Redesigning a minibinder for a glutaredoxin domain

Our target is a glutaredoxin domain-containing protein from Paenibacillaceae.

Here is its sequence: MSDINQTEPIRIYTIPTCSDCHFAKRYFNEKKIAFIEFNCEEDMKYAEEVLELTGKQIVPTIVIQEKVFIGFAENLNEISKLLQ

And here is the minibinder we start from: SEDEFEELLRKQLRLWRKFRKLFEKYGGDLPPEFKRLFRRFRRNYRALFSASSQGEYSEEAYRRYRREYEEIAREFERLLREFGMEEDLEELRR

Predicted starting complex, target first:
């Protein structure tokens, strides 16, 4: 059972053709870490949310607890520390 | 440049909101031409957003995406006029 009282699920904003997004999802799935995917191509309101969060329209944008990461691979070290 | 891509993405988001308002307002009564135009819009958006996310800020690509956006915006207005949607045309000009 994940510890829900401290954290909300990881949110990841993606598009289908984003290789770094696929890398992020694979990492989370492999580690059995729960996340919610927001597909910006499916509904551009998610692209609007990315703009609100980061000032840019770039994916993956990953929200872990109250931290926002622009990109997955370049933030892997910090993300892995947060998750352990 | 990165700034040009970001500006164009913001323009596309603004036009997307206008599409969303029409879909909400008219639902199934919306002329099918708008849905076809939205699909064209979405393809251009996908390409631009993907390129931006990969740091690919080609000037030639930007000009293609911008030209396509401008054509779509003009067609959106033309369709509003064609179907007599005067209130929505006024809002577009605001």
């Amino acid at each position: 059972m994940s510890d829900i009282n401290q954290t909300e699920p990881i949110r990841i904003y993606t598009i289908p053709t984003c290789s770094d997004c696929h890398f992020a999802k694979r990492y989370f799935n492999e580690k059995k870490i729960a996340f919610i995917e927001f597909n910006c191509e499916e509904d551009m309101k998610y692209a609007e949310e990315v703009l609100e969060l980061t000032g840019k329209q770039i994916v993956p944008t990953i929200v872990i607890q109250e931290k926002v990461f622009i990109g997955f691979a370049e933030n892997l070290n910090e993300i892995s520390k947060l998750l352990q | 440049s990165e700034d040009e891509f970001e500006e164009l993405l913001r323009k596309q988001l603004r036009l997307w909101r206008k599409f969303r308002k029409l879909f909400e307002k008219y639902g199934g009564d919306l002329p099918p031409e708008f849905k076809r135009l939205f699909r064209r819009f979405r393809r251009n958006y996908r390409a631009l957003f993907s390129a931006s996310s990969q740091g690919e800020y080609s000037e030639e690509a930007y000009r293609r995406y911008r030209r396509e956006y401008e054509e779509i915006a003009r067609e959106f207005e033309r369709l509003l006029r064609e179907f007599g949607m005067e209130e929505d045309l006024e809002e577009l000009r605001r």

Every structure and binding change we discuss is a computer prediction, not a measurement.

We begin with R42H+Y45I+F49S, and the predicted complex is weaker. All three mutations sit on the binder's second helix. Originally, Arg42 grazes the target's Glu41, Tyr45 rests against its Met44, and Phe49 nestles among its Ile15, Gln57 and Val59. The variant cannot be placed reliably, so we can only suspect that it misses the aromatic rings. The starting design remains our incumbent, the best so far.

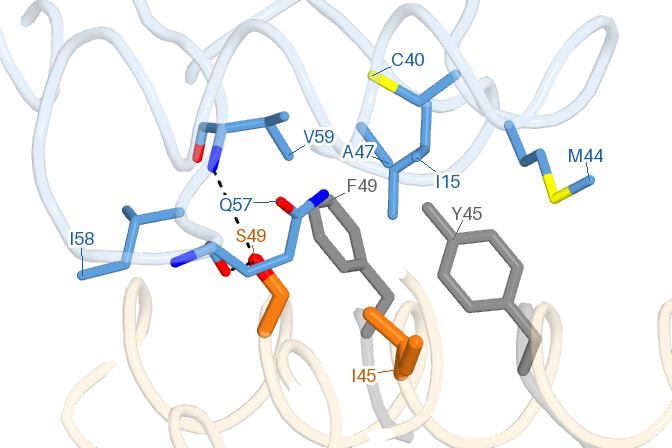
F49S and Y45I near target Ile15, Met44, Gln57 and Val59, with old side chains gray, new ones orange and target residues blue. Here and below, any dashes link polar atoms that lie close in one sampled model; only those that persist from model to model count as bonds in the text.

Y45E+F49M, compared with the incumbent, produces looser predicted binding. The ring against target Met44 becomes an acid, the ring against target Ile15 and Val59 becomes a flexible chain, and no dependable binding mode emerges. Binder Arg42 is intact here, so replacing the rings is enough to do harm.

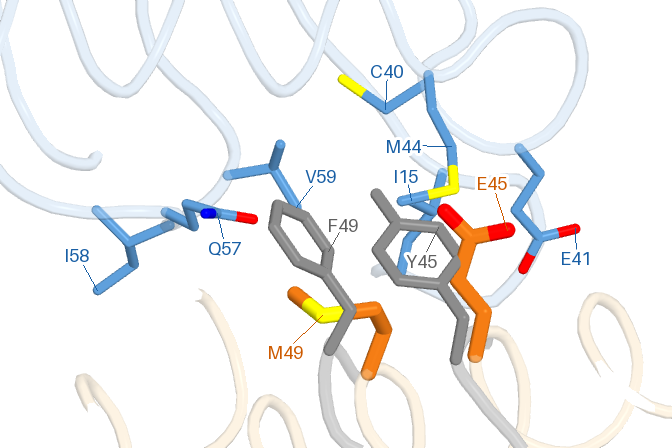
F49M and Y45E, laid onto the earlier design's pose, near target Ile15, Met44 and Val59.

Next comes R10M+W16M, on the first helix. The modelled hold on the target? Looser. Binder Arg10 had touched target Leu51 and hydrogen-bonded to the Gly55 backbone, while binder Trp16 covered target Met44 and Lys45. Methionine offers neither that hydrogen bond nor a broad ring, but the new arrangement is uncertain and either loss could be responsible.

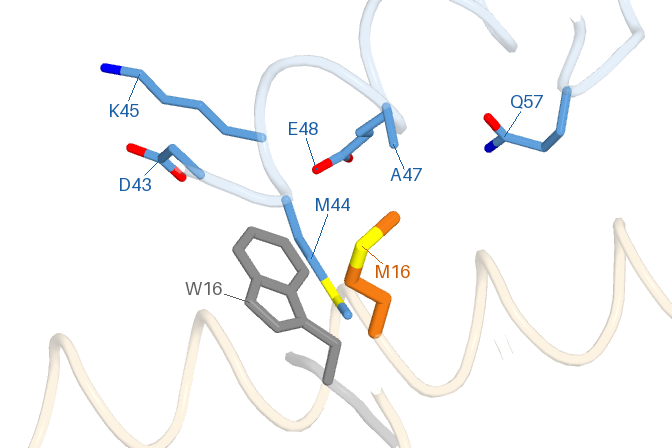
W16M beside target Met44, Lys45 and Glu48.

The expected effect of Y45T alone is that binding gets weaker. We have no trustworthy contacts for the threonine, but it is short and branched near the backbone, and probably cannot cover target Met44 as tyrosine does.

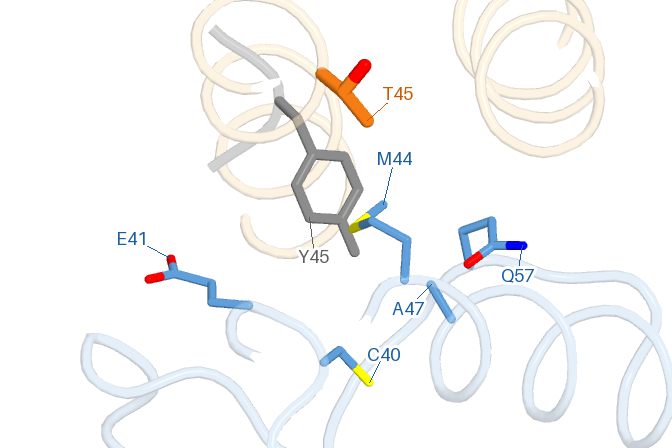
Y45T near target Met44, Ala47 and Gln57.

When Y45M is introduced, the computed complex is weaker, and its geometry is again unresolved. Methionine is long and greasy, a reasonable partner for target Met44, so we infer that this binder position needs more than hydrophobic reach.

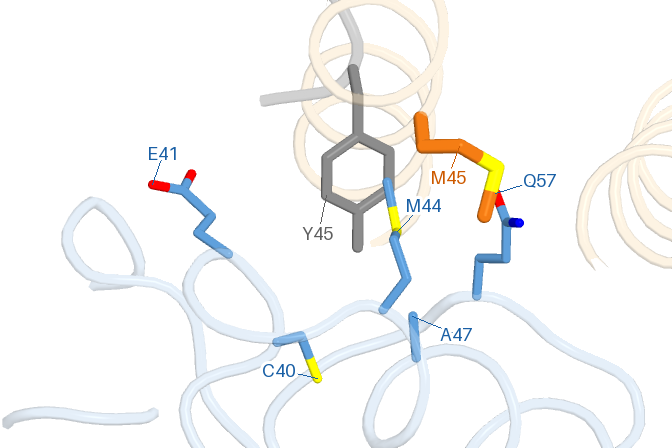
Y45M near target Met44, Ala47 and Gln57.

R46A, on the second helix, produces far tighter predicted binding than the incumbent. The arginine had formed a salt bridge with target Glu41. Alanine gives that up, yet still touches Glu41 and now meets target Ile15. Nearby, binder Arg42 settles against target Glu41, binder Tyr45 hydrogen-bonds to target Gln57, and binder Ser53 presses on target Val59. Trimming a long side chain seems to let the helix sit closer, which can outweigh a salt bridge. We carry R46A forward.

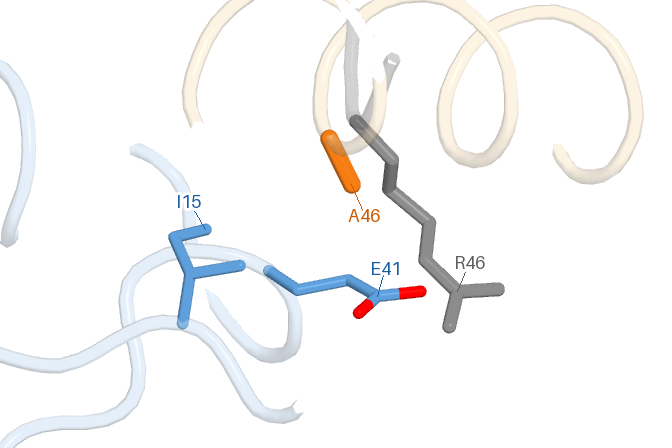
R46A with target Ile15 and Glu41.

Now take L9Q+L13S+S53Y. The predicted grip is far looser, with no reliable placement. In the incumbent, both first-helix leucines lean on target Gln57, and Leu13 also meets target Glu48. Binder Ser53 fits against target Ile58 and Val59, hydrogen-bonding to the latter's backbone. Polar replacements may spoil the leucine packing, and tyrosine may overfill the serine's space, but we cannot separate these effects.

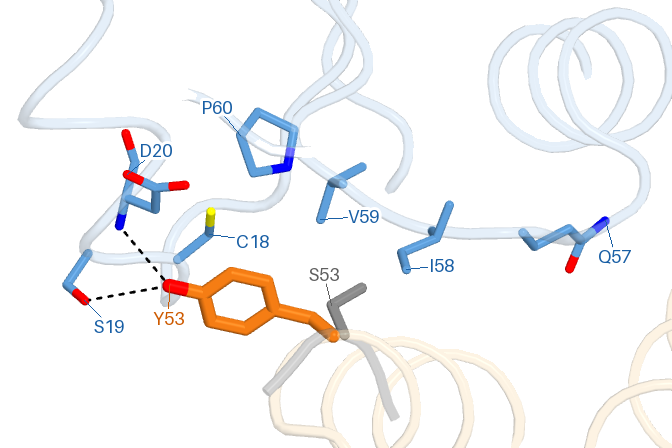
S53Y near target Ser19, Ile58 and Val59.

The expected effect of E2L+F49V+S53G is that binding gets much weaker. Leucine cannot keep binder Glu2's salt bridge to target Lys56, and glycine removes Ser53's side chain. Valine is presumably too small to replace binder Phe49, which by now reaches target Ile15, Cys40, Ala47, Gln57, Ile58 and Val59. Where this variant would sit is unclear.

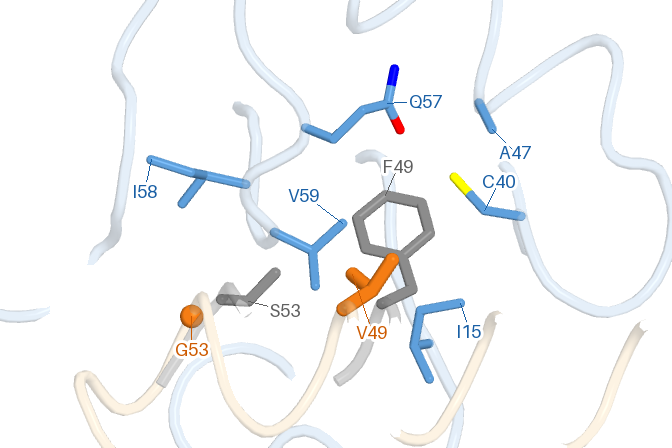
F49V and S53G among target Ile15, Cys40, Ile58 and Val59.

When W16Y+R42Q is introduced, the modelled complex is weaker. Binder Trp16 spans target Met44, Lys45 and Glu48, whereas tyrosine here keeps only Met44. At binder position 42, packing against target Glu41 gives way to a hydrogen bond with its backbone. Reduced packing is a plausible cause, at either site.

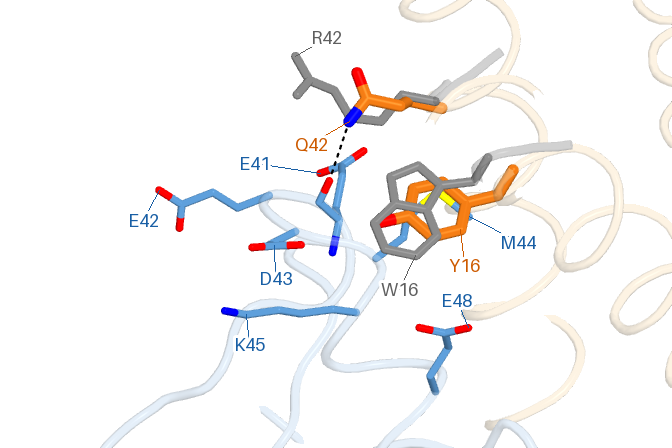
W16Y and R42Q with target Glu41, Met44, Lys45 and Glu48.

L9F, set against the incumbent, produces far looser predicted binding. Leucine touches just Gln57 on the target, while phenylalanine also reaches Met44, Ala47 and Leu51. But binder Tyr45 switches its hydrogen bond from target Gln57 to the Cys40 backbone, and binder Trp16 leaves target Glu48. The larger ring appears to gain its contacts by disturbing its neighbours.

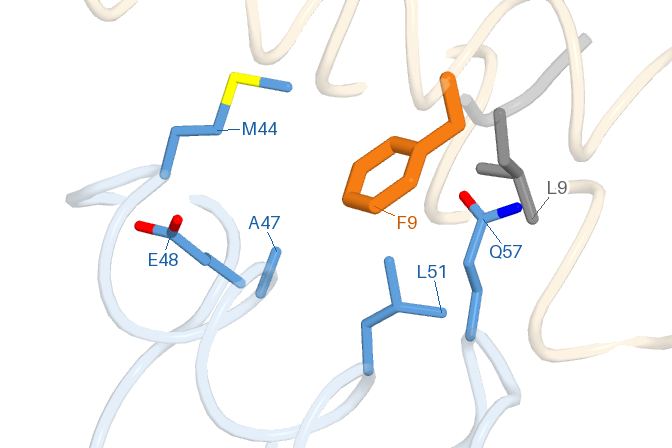
L9F among target Met44, Ala47, Leu51 and Gln57.

Our next step is W16Y+F41L+S50E. The computed hold? Far looser. Binder Tyr16 hydrogen-bonds to target Asp43 but loses Glu48, and binder Leu41 drops the phenylalanine's contact with target Met44. On the second helix, Glu50 still hydrogen-bonds to target Thr17, as serine did, and also lies against it. Added bulk and charge may be unwelcome by that loop, though this mutation is not isolated.

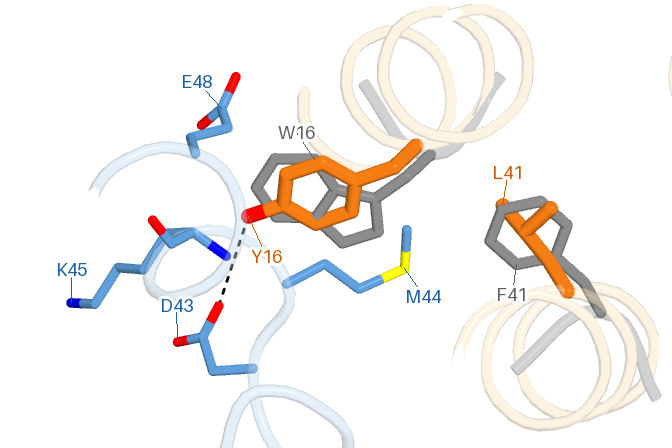
W16Y and F41L near target Asp43, Met44 and Lys45.

The effect of L9V is that predicted binding gets much weaker. Valine still touches target Gln57, but binder Leu13 loses target Glu48, and binder Ser50 loses its hydrogen bond to target Thr17. Those changes span both helices, suggesting that the shorter side chain alters how the whole binder sits.

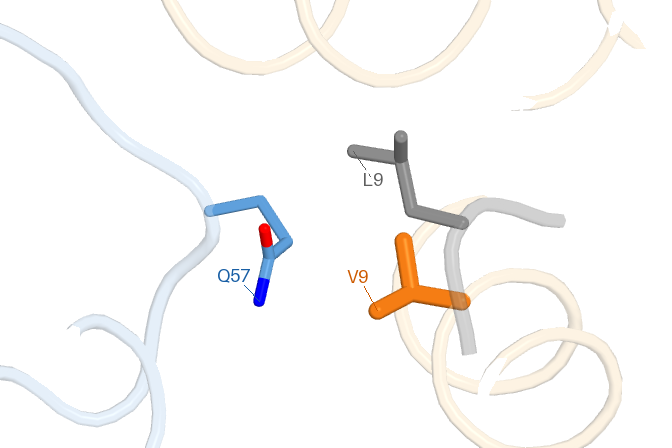
L9V beside target Gln57.

With E6Q+F49W, the predicted complex is weaker. On the first helix, Glu6 only skims the target, whereas glutamine contacts its Lys56 and hydrogen-bonds to its Gln57 backbone. Binder Trp49 occupies the phenylalanine's site but misses target Ile58, while binder Trp16 slips off target Lys45 and Glu48. Perhaps the larger ring shifts the interface, although either mutation could be at fault.

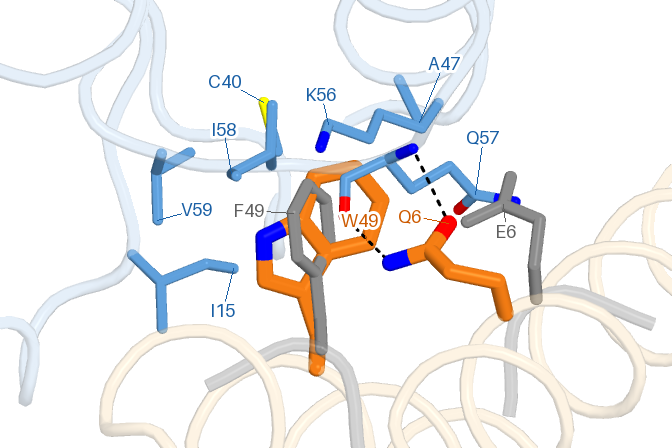
F49W and E6Q with target Ile15, Lys56, Gln57 and Ile58.

L9N, compared with the incumbent, produces far looser modelled binding. Asparagine is close to leucine in size and keeps the contact with target Gln57, but binder Tyr45 loses its hydrogen bond to that residue. With larger, smaller and polar replacements all faring badly, position 9 seems to need both leucine's shape and its nonpolar character.

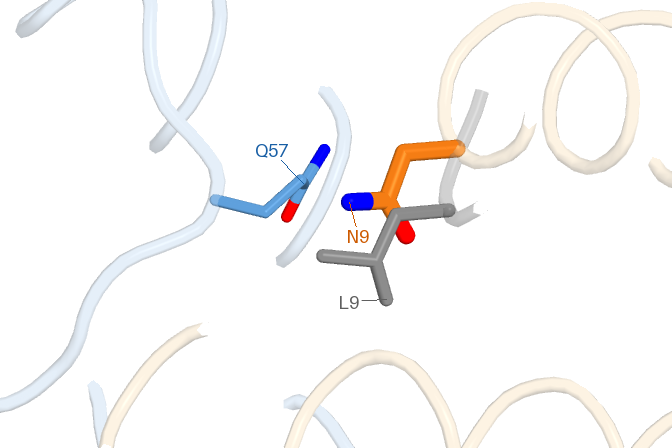
L9N beside target Gln57.

Now consider E6Y. Its predicted hold on the target is far looser. The glutamate only brushes target Leu51, Lys56 and Gln57, and the variant yields no convincing arrangement. A bulky ring might not fit there, but the contacts do not explain so large a loss.

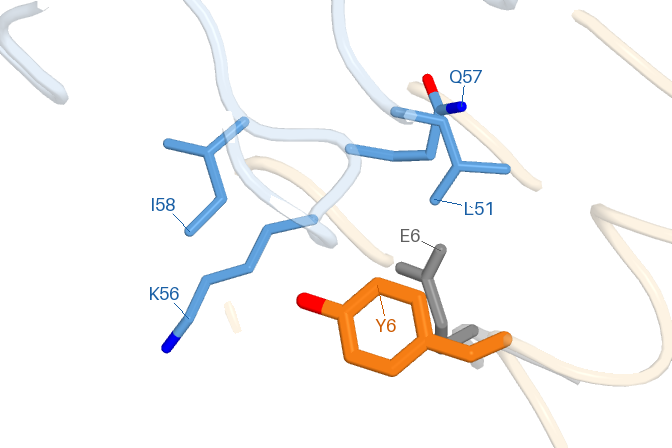
E6Y near target Leu51, Lys56 and Gln57.

The expected effect of F41L+Y45H is that binding gets stronger. Binder Leu41 gives up steady contact with target Met44. Binder His45 loses target Ala47 but, like tyrosine, lies against Met44 and hydrogen-bonds to Gln57. On the first helix, Arg20 gains a salt bridge to target Glu48 as Leu13 lets go of it. Histidine may do tyrosine's job in less space, but the credit belongs to the pair. Both mutations join R46A in the incumbent.

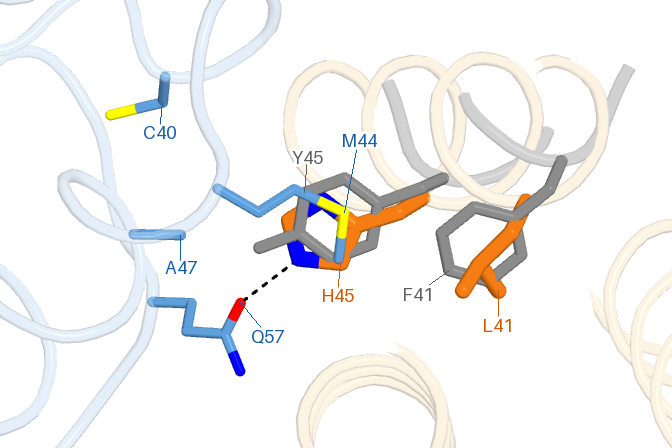
Y45H and F41L with target Met44, Ala47 and Gln57.

When H45I is introduced, the computed complex is much weaker. Isoleucine still meets target Met44, but its side chain cannot hydrogen-bond to target Gln57, which also loses its bonds to binder Glu6 and the Leu9 backbone. Together with the earlier substitutions, this suggests that position 45 needs a ring that can both pack and hydrogen-bond. We keep histidine.

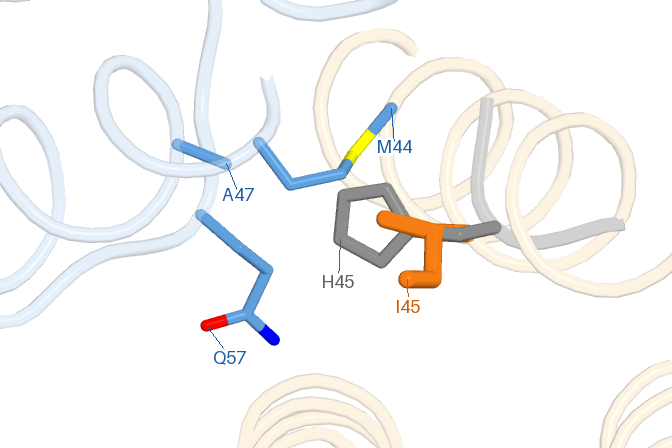
H45I with target Met44, Ala47 and Gln57.

R10A+Q12H+W16Y, all on the first helix, produces tighter predicted binding than the incumbent. Ala10 abandons arginine's contacts with target Leu51 and Gly55, and His12, like the glutamine before it, only grazes target Met44. Tyr16 keeps target Met44 and Lys45 and adds Glu48. Binder Phe38 and Leu41 now close on target Met44, while binder Leu13 trades that residue for target Glu48 and binder Glu6 loses contacts. The helices may be reseating, but W16Y also appeared in two losing steps, so we cannot single it out. We keep all three mutations.

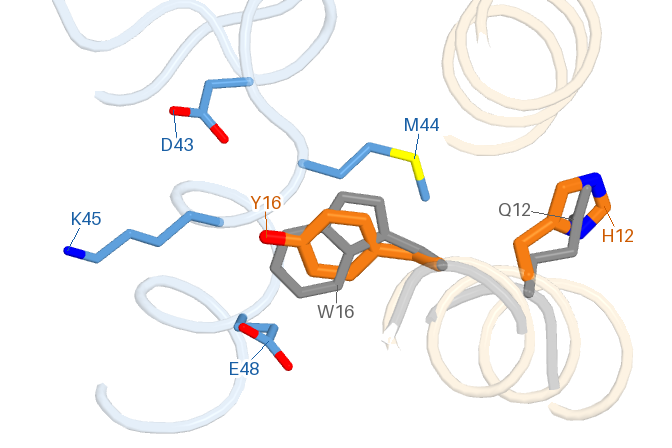
W16Y and Q12H near target Met44, Lys45 and Glu48.

That gives our best design, R10A+Q12H+W16Y+F41L+Y45H+R46A, with a confidently modelled interface and far stronger predicted binding than the start.

Its sequence is: SEDEFEELLAKHLRLYRKFRKLFEKYGGDLPPEFKRLFRRLRRNHAALFSASSQGEYSEEAYRRYRREYEEIAREFERLLREFGMEEDLEELRR

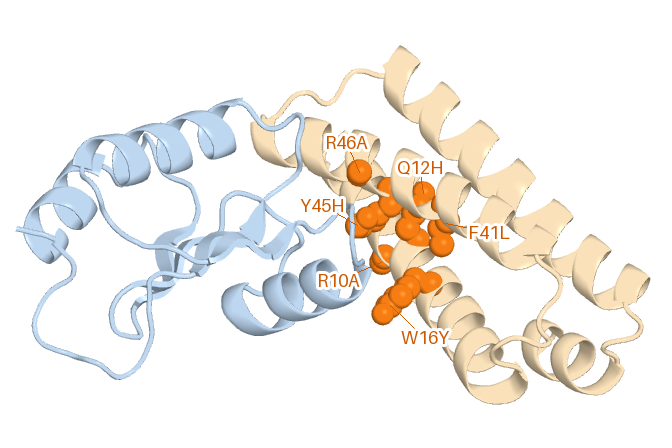
The whole final complex, with the target pale blue, the binder pale orange and side chains that differ from the start as orange spheres.

So what does this target want? The predictions favor a binder that fits closely around its Gln57 and Met44. The clearest evidence, from single mutations, supports leucine at binder position 9 against target Gln57, a hydrogen-bonding ring at 45 between target Met44 and Gln57, and a small alanine at 46 against target Ile15 and Glu41.

Combined mutations suggest, less firmly, keeping phenylalanine at binder position 49 in the pocket by target Ile15 and Val59, and an aromatic ring at 16 over target Met44 and Lys45. They also favor small serines at 50 and 53, hydrogen-bonding to target Thr17 and the Val59 backbone. Binder Leu13 and the salt bridges from Arg17 and Arg20 engage target Glu48, though none is tested alone.

The predictions discourage resizing binder Leu9 or making it polar, removing the ring at 45, restoring arginine at 46, and putting tyrosine at 6. Above all, they favor side chains that suit their neighbours, even when a larger one would touch more of the target.